Substitutions in a minibinder against a pyridoxamine 5'-phosphate oxidase family protein

The target is a pyridoxamine 5'-phosphate oxidase family protein from Coprobacillaceae.

Target sequence: MSETVVDLKQLREMLHHFDTLHIAFQDDEYPYIVPMNFGIGDDEDKIVLYIYTPREGKMTRLIKENPHVGIQAETLYEYFCKPDKTVSNSYSSIIGKGIVEPVSHESYDEAMESILTHCGYETYPYNKDYIDTCYIYKITLNQMTGKNHFKGENVSN

Starting binder sequence: MDFPERFAEAIRERRSHRTLRRLARAQGISELDFYLIVTALAAEKEAADVTREDVARVVDRVLASR

Predicted structure:
Amino acid sequence: MSETVVDLKQLREMLHHFDTLHIAFQDDEYPYIVPMNFGIGDDEDKIVLYIYTPREGKMTRLIKENPHVGIQAETLYEYFCKPDKTVSNSYSSIIGKGIVEPVSHESYDEAMESILTHCGYETYPYNKDYIDTCYIYKITLNQMTGKNHFKGENVSN
Amino acid sequence: MDFPERFAEAIRERRSHRTLRRLARAQGISELDFYLIVTALAAEKEAADVTREDVARVVDRVLASR
């Protein structure tokens, strides 16, 4: 059974269940895709995600050159074999598109709190000296869809 | 304190989904069943209003559908 999710509240709930955000950056020769820990903003009318990366590096350069990104995340629950002998899986996933922008230093504590909360460390302080050597970015999504695909054998059919 | 109350309290306290998942895993609840339970509770009520009875009912419903 398959479901497409487009409702903002439902999409935000789905994001809380994912561990790793995959971000696709535009690069000249090949796309550049990286896995990131992320935080989830609490804006009601849009989805904002938070990441951080060292000030020097390829990601920081690519963001400066072109801030348009694709994003993806998923949870795989299981593989299964259907009666017709095709192999399928149960999963939740999202894909989206957005714009990456730097977060002002005044917002660093709030952004890091969102990242640490999502990582399961909502009460731990973060290493400010290390984070001061990083940029914190927000990704504002302008397009996003989710999918839930579960083993669909219902006794009612 | 029993599991439905601990889980409801964690939701009311706005603990992270990762923390909630850890509580559910300790009870033998699968990742898929955790997703279904949390999604159903979020659709029914605001976090502040979730009760022990809500959790117990939703958990029983999700596990029985397996």

All structures and binding effects described here are computed predictions, not measurements.

The first mutant changes the binder's H to R at position 17 and A to G at position 42. Binder H17 hydrogen-bonds to target E13 and rests against target H16 and H17, while A42 grazes target K9 and E13. All told, this variant is predicted to bind far more weakly than the starting design. It cannot be placed reliably on the target; losing the ring, or loosening a helix with glycine, may be responsible.

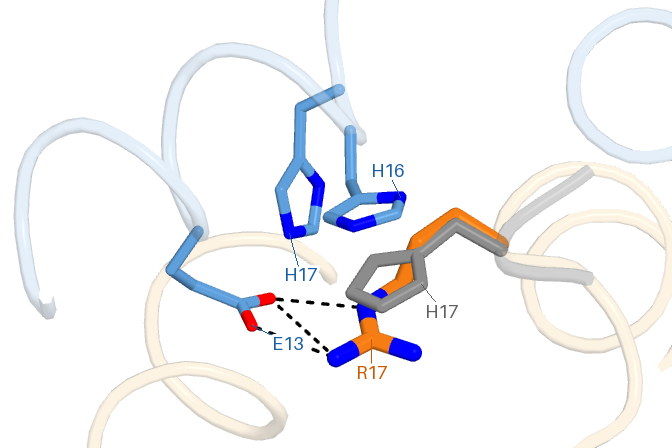
H to R at position 17 beside target E13, H16 and H17, with the old side chain gray, the new one orange and target residues blue. Here and below, any dashes link polar atoms that lie close in one sampled model; the text follows the consensus of the predictions, so the two can differ.

The second mutant changes R to T at position 18 and T to N at position 39. Binder R18 forms a salt bridge with target D19 and hydrogen-bonds to the backbone of target C119; T39 only brushes target E13 and H17. Carrying these substitutions, the modelled complex appears far less stable than the running best. Its geometry is uncertain, but a short, neutral threonine could not keep the salt bridge.

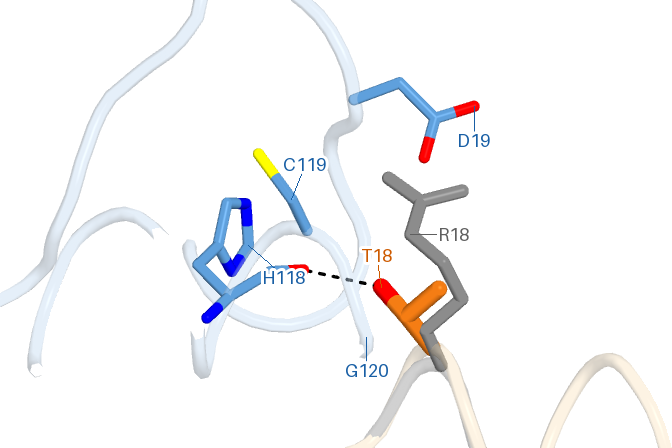
R to T at position 18, near target D19 and C119.

Next come H to F at position 17, facing target E13, H16 and H17, and Q to E at position 27, which has no steady target contact. Predicted recognition is far poorer than in the running best. No dependable arrangement emerges, perhaps because phenylalanine offers a ring but no hydrogen bond to target E13.

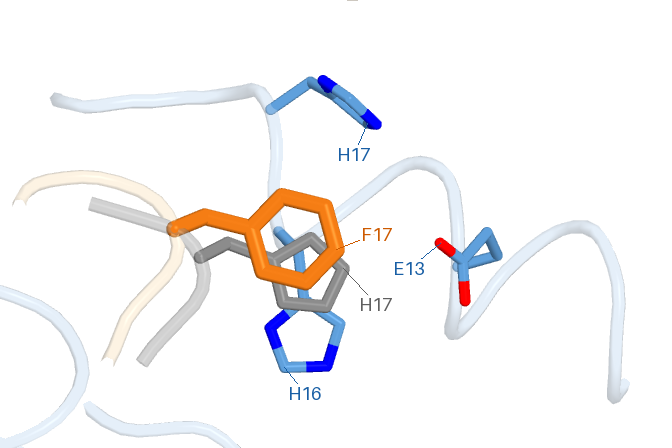
H to F at position 17, near target E13, H16 and H17.

The fourth mutant changes H to Y at position 17 and R to K at position 18, the respective partners of target E13 and D19. Overall, it is predicted to bind more strongly, and it becomes the running best. Binder Y17 retains the histidine's contacts, hydrogen bond included. K18 keeps the salt bridge and bonds to the backbone of target H118 instead of C119, while binder S16 settles against target E122. Both substitutions may fit familiar chemistry into a better geometry, though neither can be credited alone.

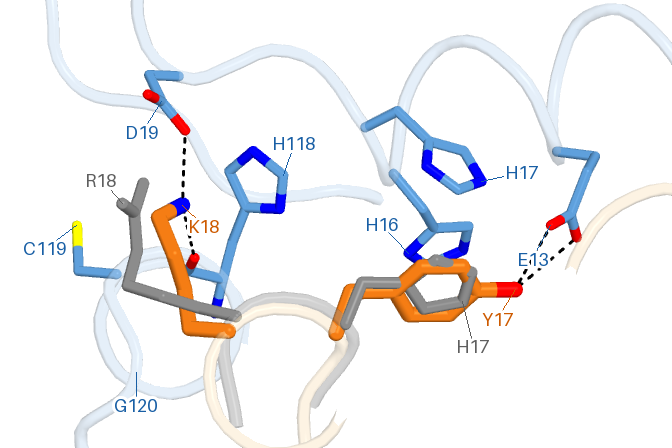
H to Y at position 17 and R to K at position 18, near target E13, H17, D19 and H118.

On this background come E to P at position 31 and Y to L at position 35. Binder E31 lies against target Y77; Y35 nestles among target M14, H17, N148 and F150, hydrogen-bonding to N148. With this pair, the computed complex appears far less stable than the running best. Its contacts are unresolved, but proline may distort the helix, and leucine lacks tyrosine's reach and hydroxyl.

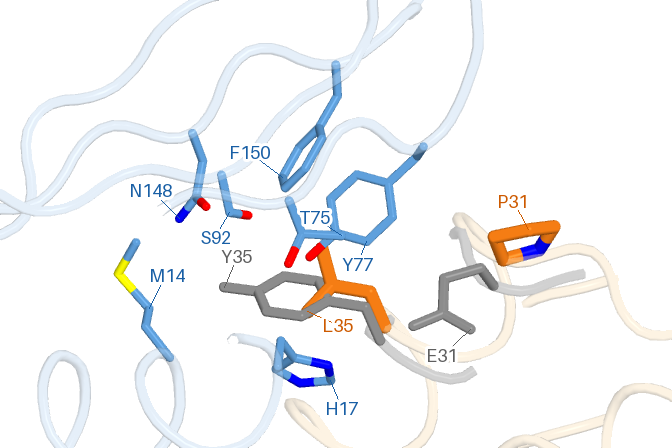
E to P at position 31 and Y to L at position 35, near target Y77, N148 and F150.

The sixth mutant changes V to T at position 38, which leans on target H17, and T to S at position 39, which skims target E13 and H17. Predicted recognition is about equal to that of the running best, which stays. Binder T38 adds a hydrogen bond to target H17, and S39 remains peripheral. The new bond may merely repay the cost of taking a hydroxyl out of water.

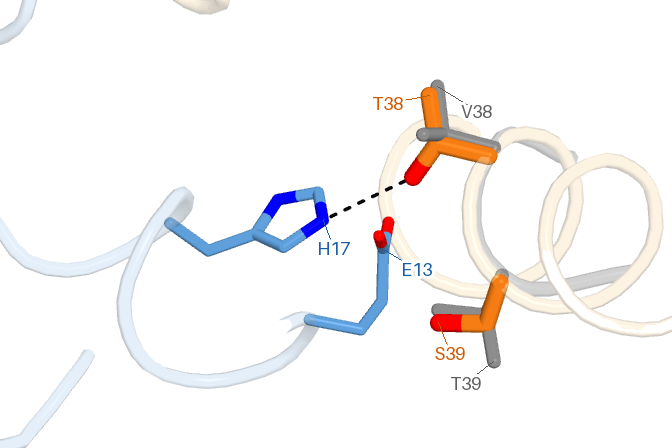
V to T at position 38 and T to S at position 39, near target E13 and H17.

The next mutant pairs K to I at position 18, the partner of target D19, with Y to L at position 35, the partner of target N148. It is expected to bind far more weakly. No trustworthy structure results, plausibly because hydrocarbon side chains can sustain neither polar link.

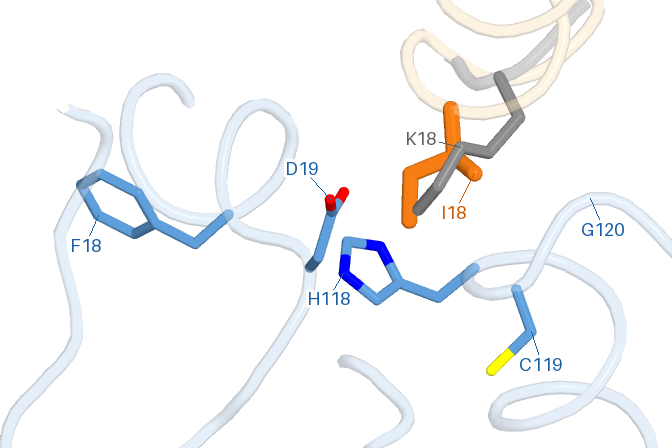
K to I at position 18, near target D19, H118 and G120.

The eighth mutant changes T to R at position 39 and A to W at position 42, both only lightly touching the target around E13. The modelled complex appears about as stable as the running best, and neither substitution is kept. Binder R39 forms a salt bridge with target E3, W42 rests on and hydrogen-bonds to target E13, and K18 meets target C119. These added contacts do not explain the unchanged outcome.

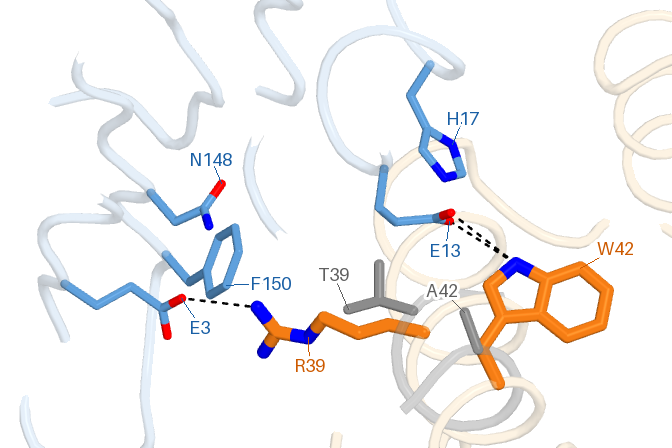
T to R at position 39 and A to W at position 42, near target E3 and E13.

Another mutant changes F to M at position 34, which presses on target H17, and T to E at position 39, close to target E13. Predicted recognition is far poorer than in the running best. The binding mode is unclear; a lost aromatic contact, repulsion from target E13, or both could contribute.

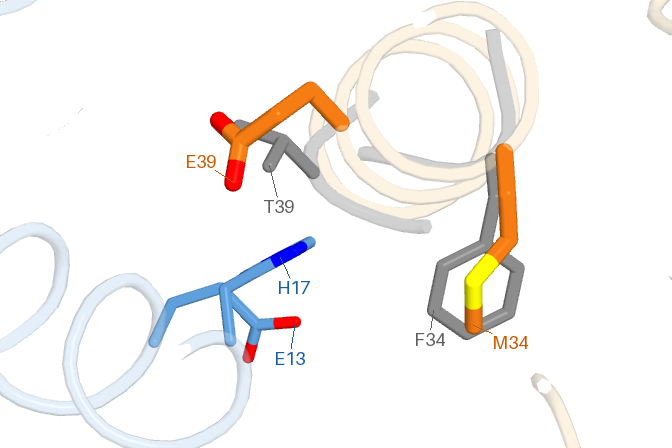
F to M at position 34 and T to E at position 39, near target E13 and H17.

The tenth mutant changes E to Y at position 31 and F to L at position 34, which touch target Y77 and H17 respectively. All told, predicted binding is far weaker. The model finds no settled placement. Leucine may cover target H17 less well than a flat ring, or tyrosine may crowd position 31.

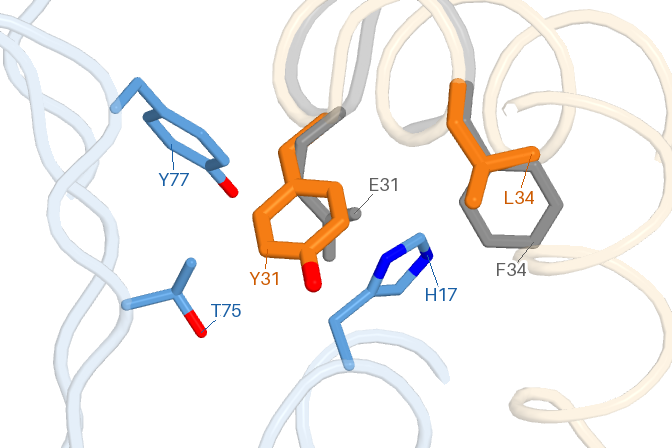
E to Y at position 31 and F to L at position 34, near target H17, T75 and Y77.

Next are E to A at position 31, beside target Y77, and L to Y at position 32, against target Y77 and F150. Carrying both, the computed complex appears far less stable than the running best. The new residues keep those neighbours and binder K18 reaches target C119, but binder R21 loses its salt bridge to target D19, Y35 its hydrogen bond to target N148, and S16 its close fit against target E122. The bulkier tyrosine may shift the whole binder, harming distant contacts.

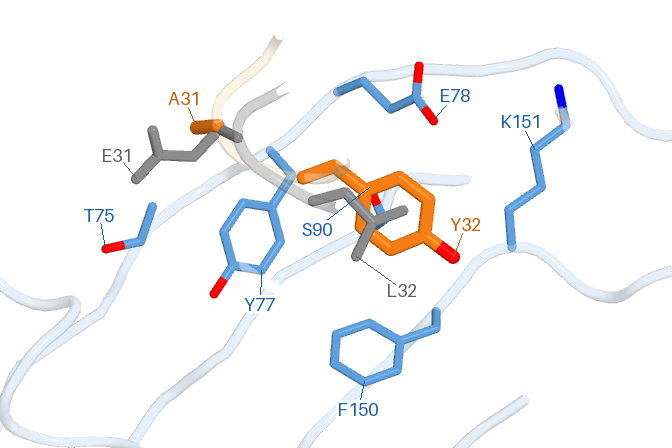
E to A at position 31 and L to Y at position 32, near target Y77 and F150.

The twelfth mutant changes Y to L at position 17, the partner of target E13, and L to F at position 32, beside target Y77 and F150. Modelled recognition is far poorer than in the running best. Contacts cannot be assigned, but leucine forfeits the ring and hydrogen bond, and an aromatic residue may again be too large at position 32.

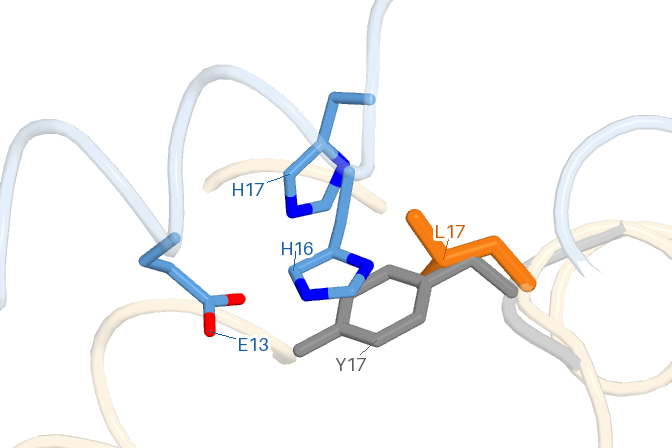
Y to L at position 17, laid onto the earlier design's pose, near target E13, H16 and H17.

The following mutant changes Y to Q at position 17 and K to H at position 18, which engage target E13 and D19 respectively. It is predicted to bind far more weakly, with no reliable orientation. Polarity alone seems insufficient: glutamine has no ring, and histidine is shorter than lysine and mostly uncharged.

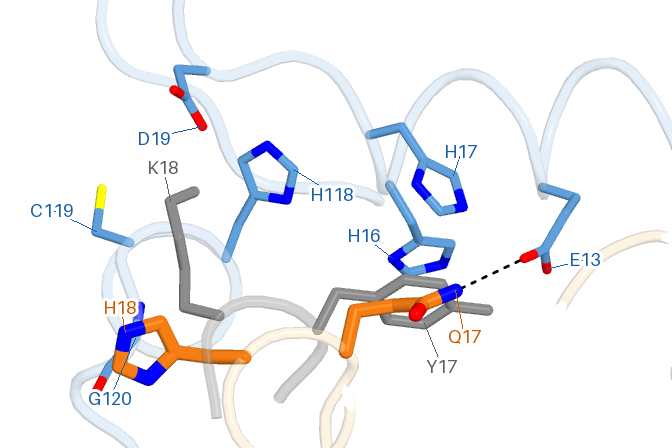
Y to Q at position 17 and K to H at position 18, near target E13, H17 and D19.

The fourteenth mutant changes R to M at position 21, salt-bridged to target D19, and E to I at position 46, a loop residue grazing target K9. The modelled complex appears far less stable than the running best. Its structure is doubtful, and the loss of complementary charges is a plausible cause.

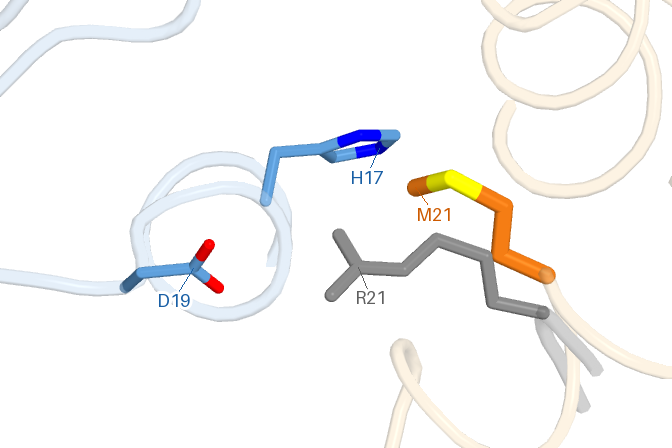
R to M at position 21, near target H17 and D19.

Then come K to M at position 18, paired with target D19, and F to V at position 34, against target H17. Predicted recognition is far poorer than in the running best. No clear interface forms, perhaps because methionine has lysine's length without its charge, and valine offers little surface to the target histidine.

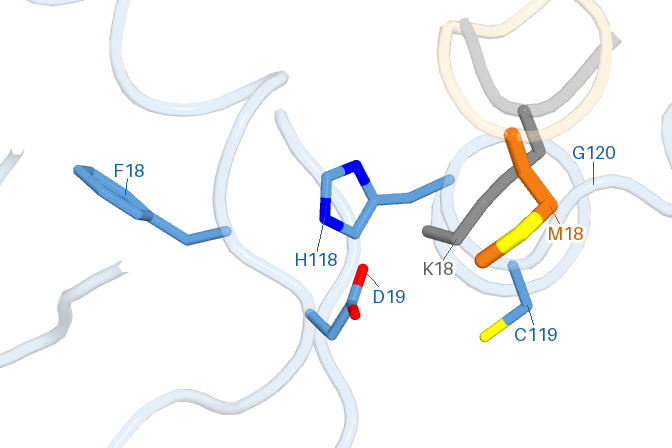
K to M at position 18, near target D19, H118 and G120.

The sixteenth mutant changes E to Q at position 31, beside target Y77, and V to T at position 38, beside target H17. Overall, it is predicted to bind more strongly, and both substitutions carry forward. Binder Q31 touches target T75 as well as Y77, and T38 hydrogen-bonds to target H17. Since T38 brought no gain alongside S39, glutamine may matter more, perhaps because a neutral amide is easier to bury than a carboxylate, but no mutant isolates it.

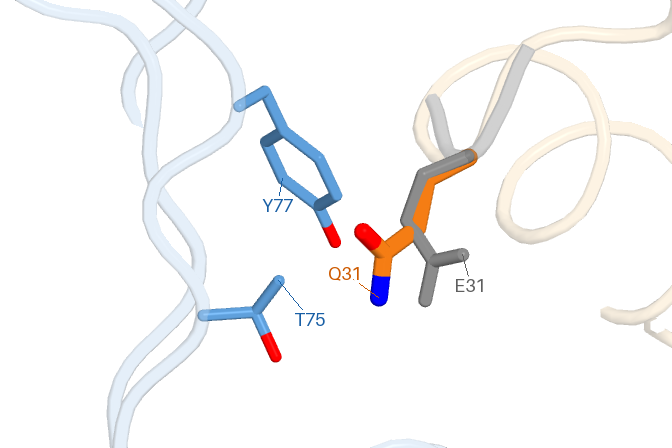
E to Q at position 31, near target T75 and Y77.

The next mutant changes S to T at position 16 and Y to L at position 35. Binder S16, in a loop, touches target T117 and hydrogen-bonds to target E122, while Y35 spans target M14, H17, N148 and F150. With this pair, the computed complex appears less stable than the running best. Binder T16 adds contact with target G120, and T38 bonds to target E13, but L35 reaches only target H17. That loss probably outweighs the gains.

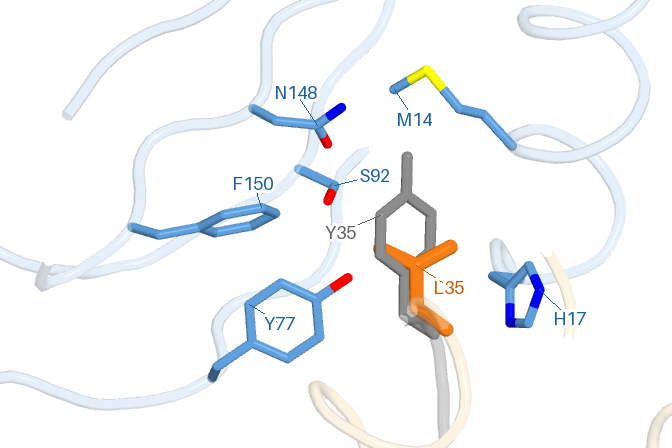
Y to L at position 35, near target M14, H17, N148 and F150.

The eighteenth mutant combines S to T at position 16, beside target T117 and E122, with T to S at position 39, which brushes target E13. Predicted recognition is improved over the running best, which this mutant replaces. Binder T16 keeps its hydrogen bonds and also meets target G120, T38 gains a bond to target E13, and S39 stays marginal. Threonine's extra methyl group may tighten the loop's fit, although S39 could contribute.

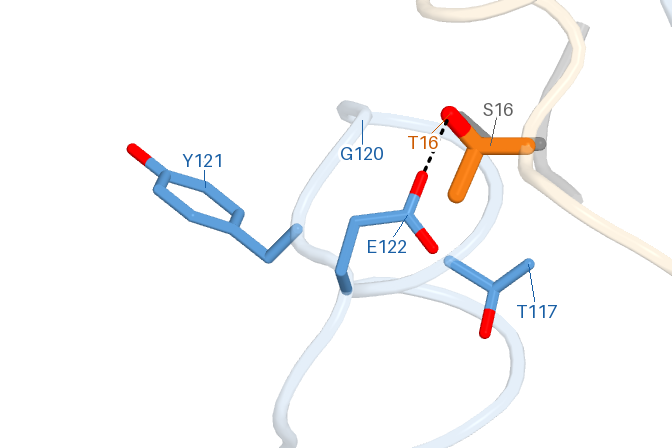
S to T at position 16, near target T117, G120 and E122.

The nineteenth mutant changes Y to L at position 35, the partner of target N148, and T to Y at position 38, hydrogen-bonded to target E13 and H17. All told, it is expected to bind far more weakly. Its placement is uncertain; leucine probably leaves a gap, while tyrosine may overfill a site suited to a small residue.

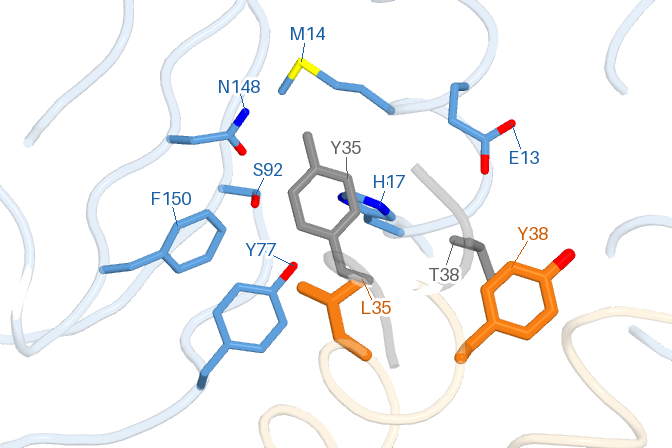
Y to L at position 35 and T to Y at position 38, near target E13, H17, N148 and F150.

The best design overall is the eighteenth mutant, predicted to bind far better than the start, with a confidently modelled interface. Its substitutions leave it with T16, Y17, K18, Q31, T38 and S39.

Final binder sequence: MDFPERFAEAIRERRTYKTLRRLARAQGISQLDFYLITSALAAEKEAADVTREDVARVVDRVLASR

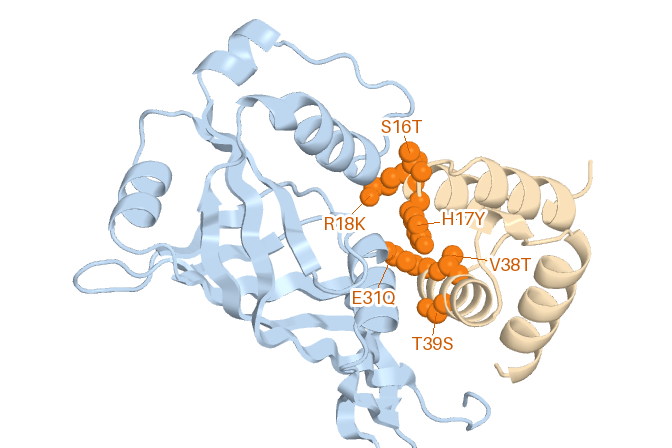
The final complex, with the target pale blue, the binder pale orange and side chains that differ from the start as orange spheres.

The predictions favor a binder that answers the target's acidic residues with positive charges and hydrogen bonds. Binder R15, T16 and T19 gather around target E122. Position 17 favors a ring that can hydrogen-bond to target E13, as tyrosine does, and position 18 a long, positive side chain for target D19. Binder R21 seems worth retaining, although its salt bridge is not among the final contacts.

Along the binder's third helix, the predictions favor glutamine at 31 against target T75 and Y77, leucines at 32 and 36 against target F150, phenylalanine at 34 against target H17, tyrosine at 35 reaching target N148, and a small hydroxyl-bearing residue at 38 between target E13 and H17. Larger residues at 39 and 42 add contacts without predicted benefit. With the caution that every substitution is tested in a pair, the predictions disfavor removing the charge at 18, removing the rings at 17, 34 or 35, and placing aromatic bulk at 32 or 38.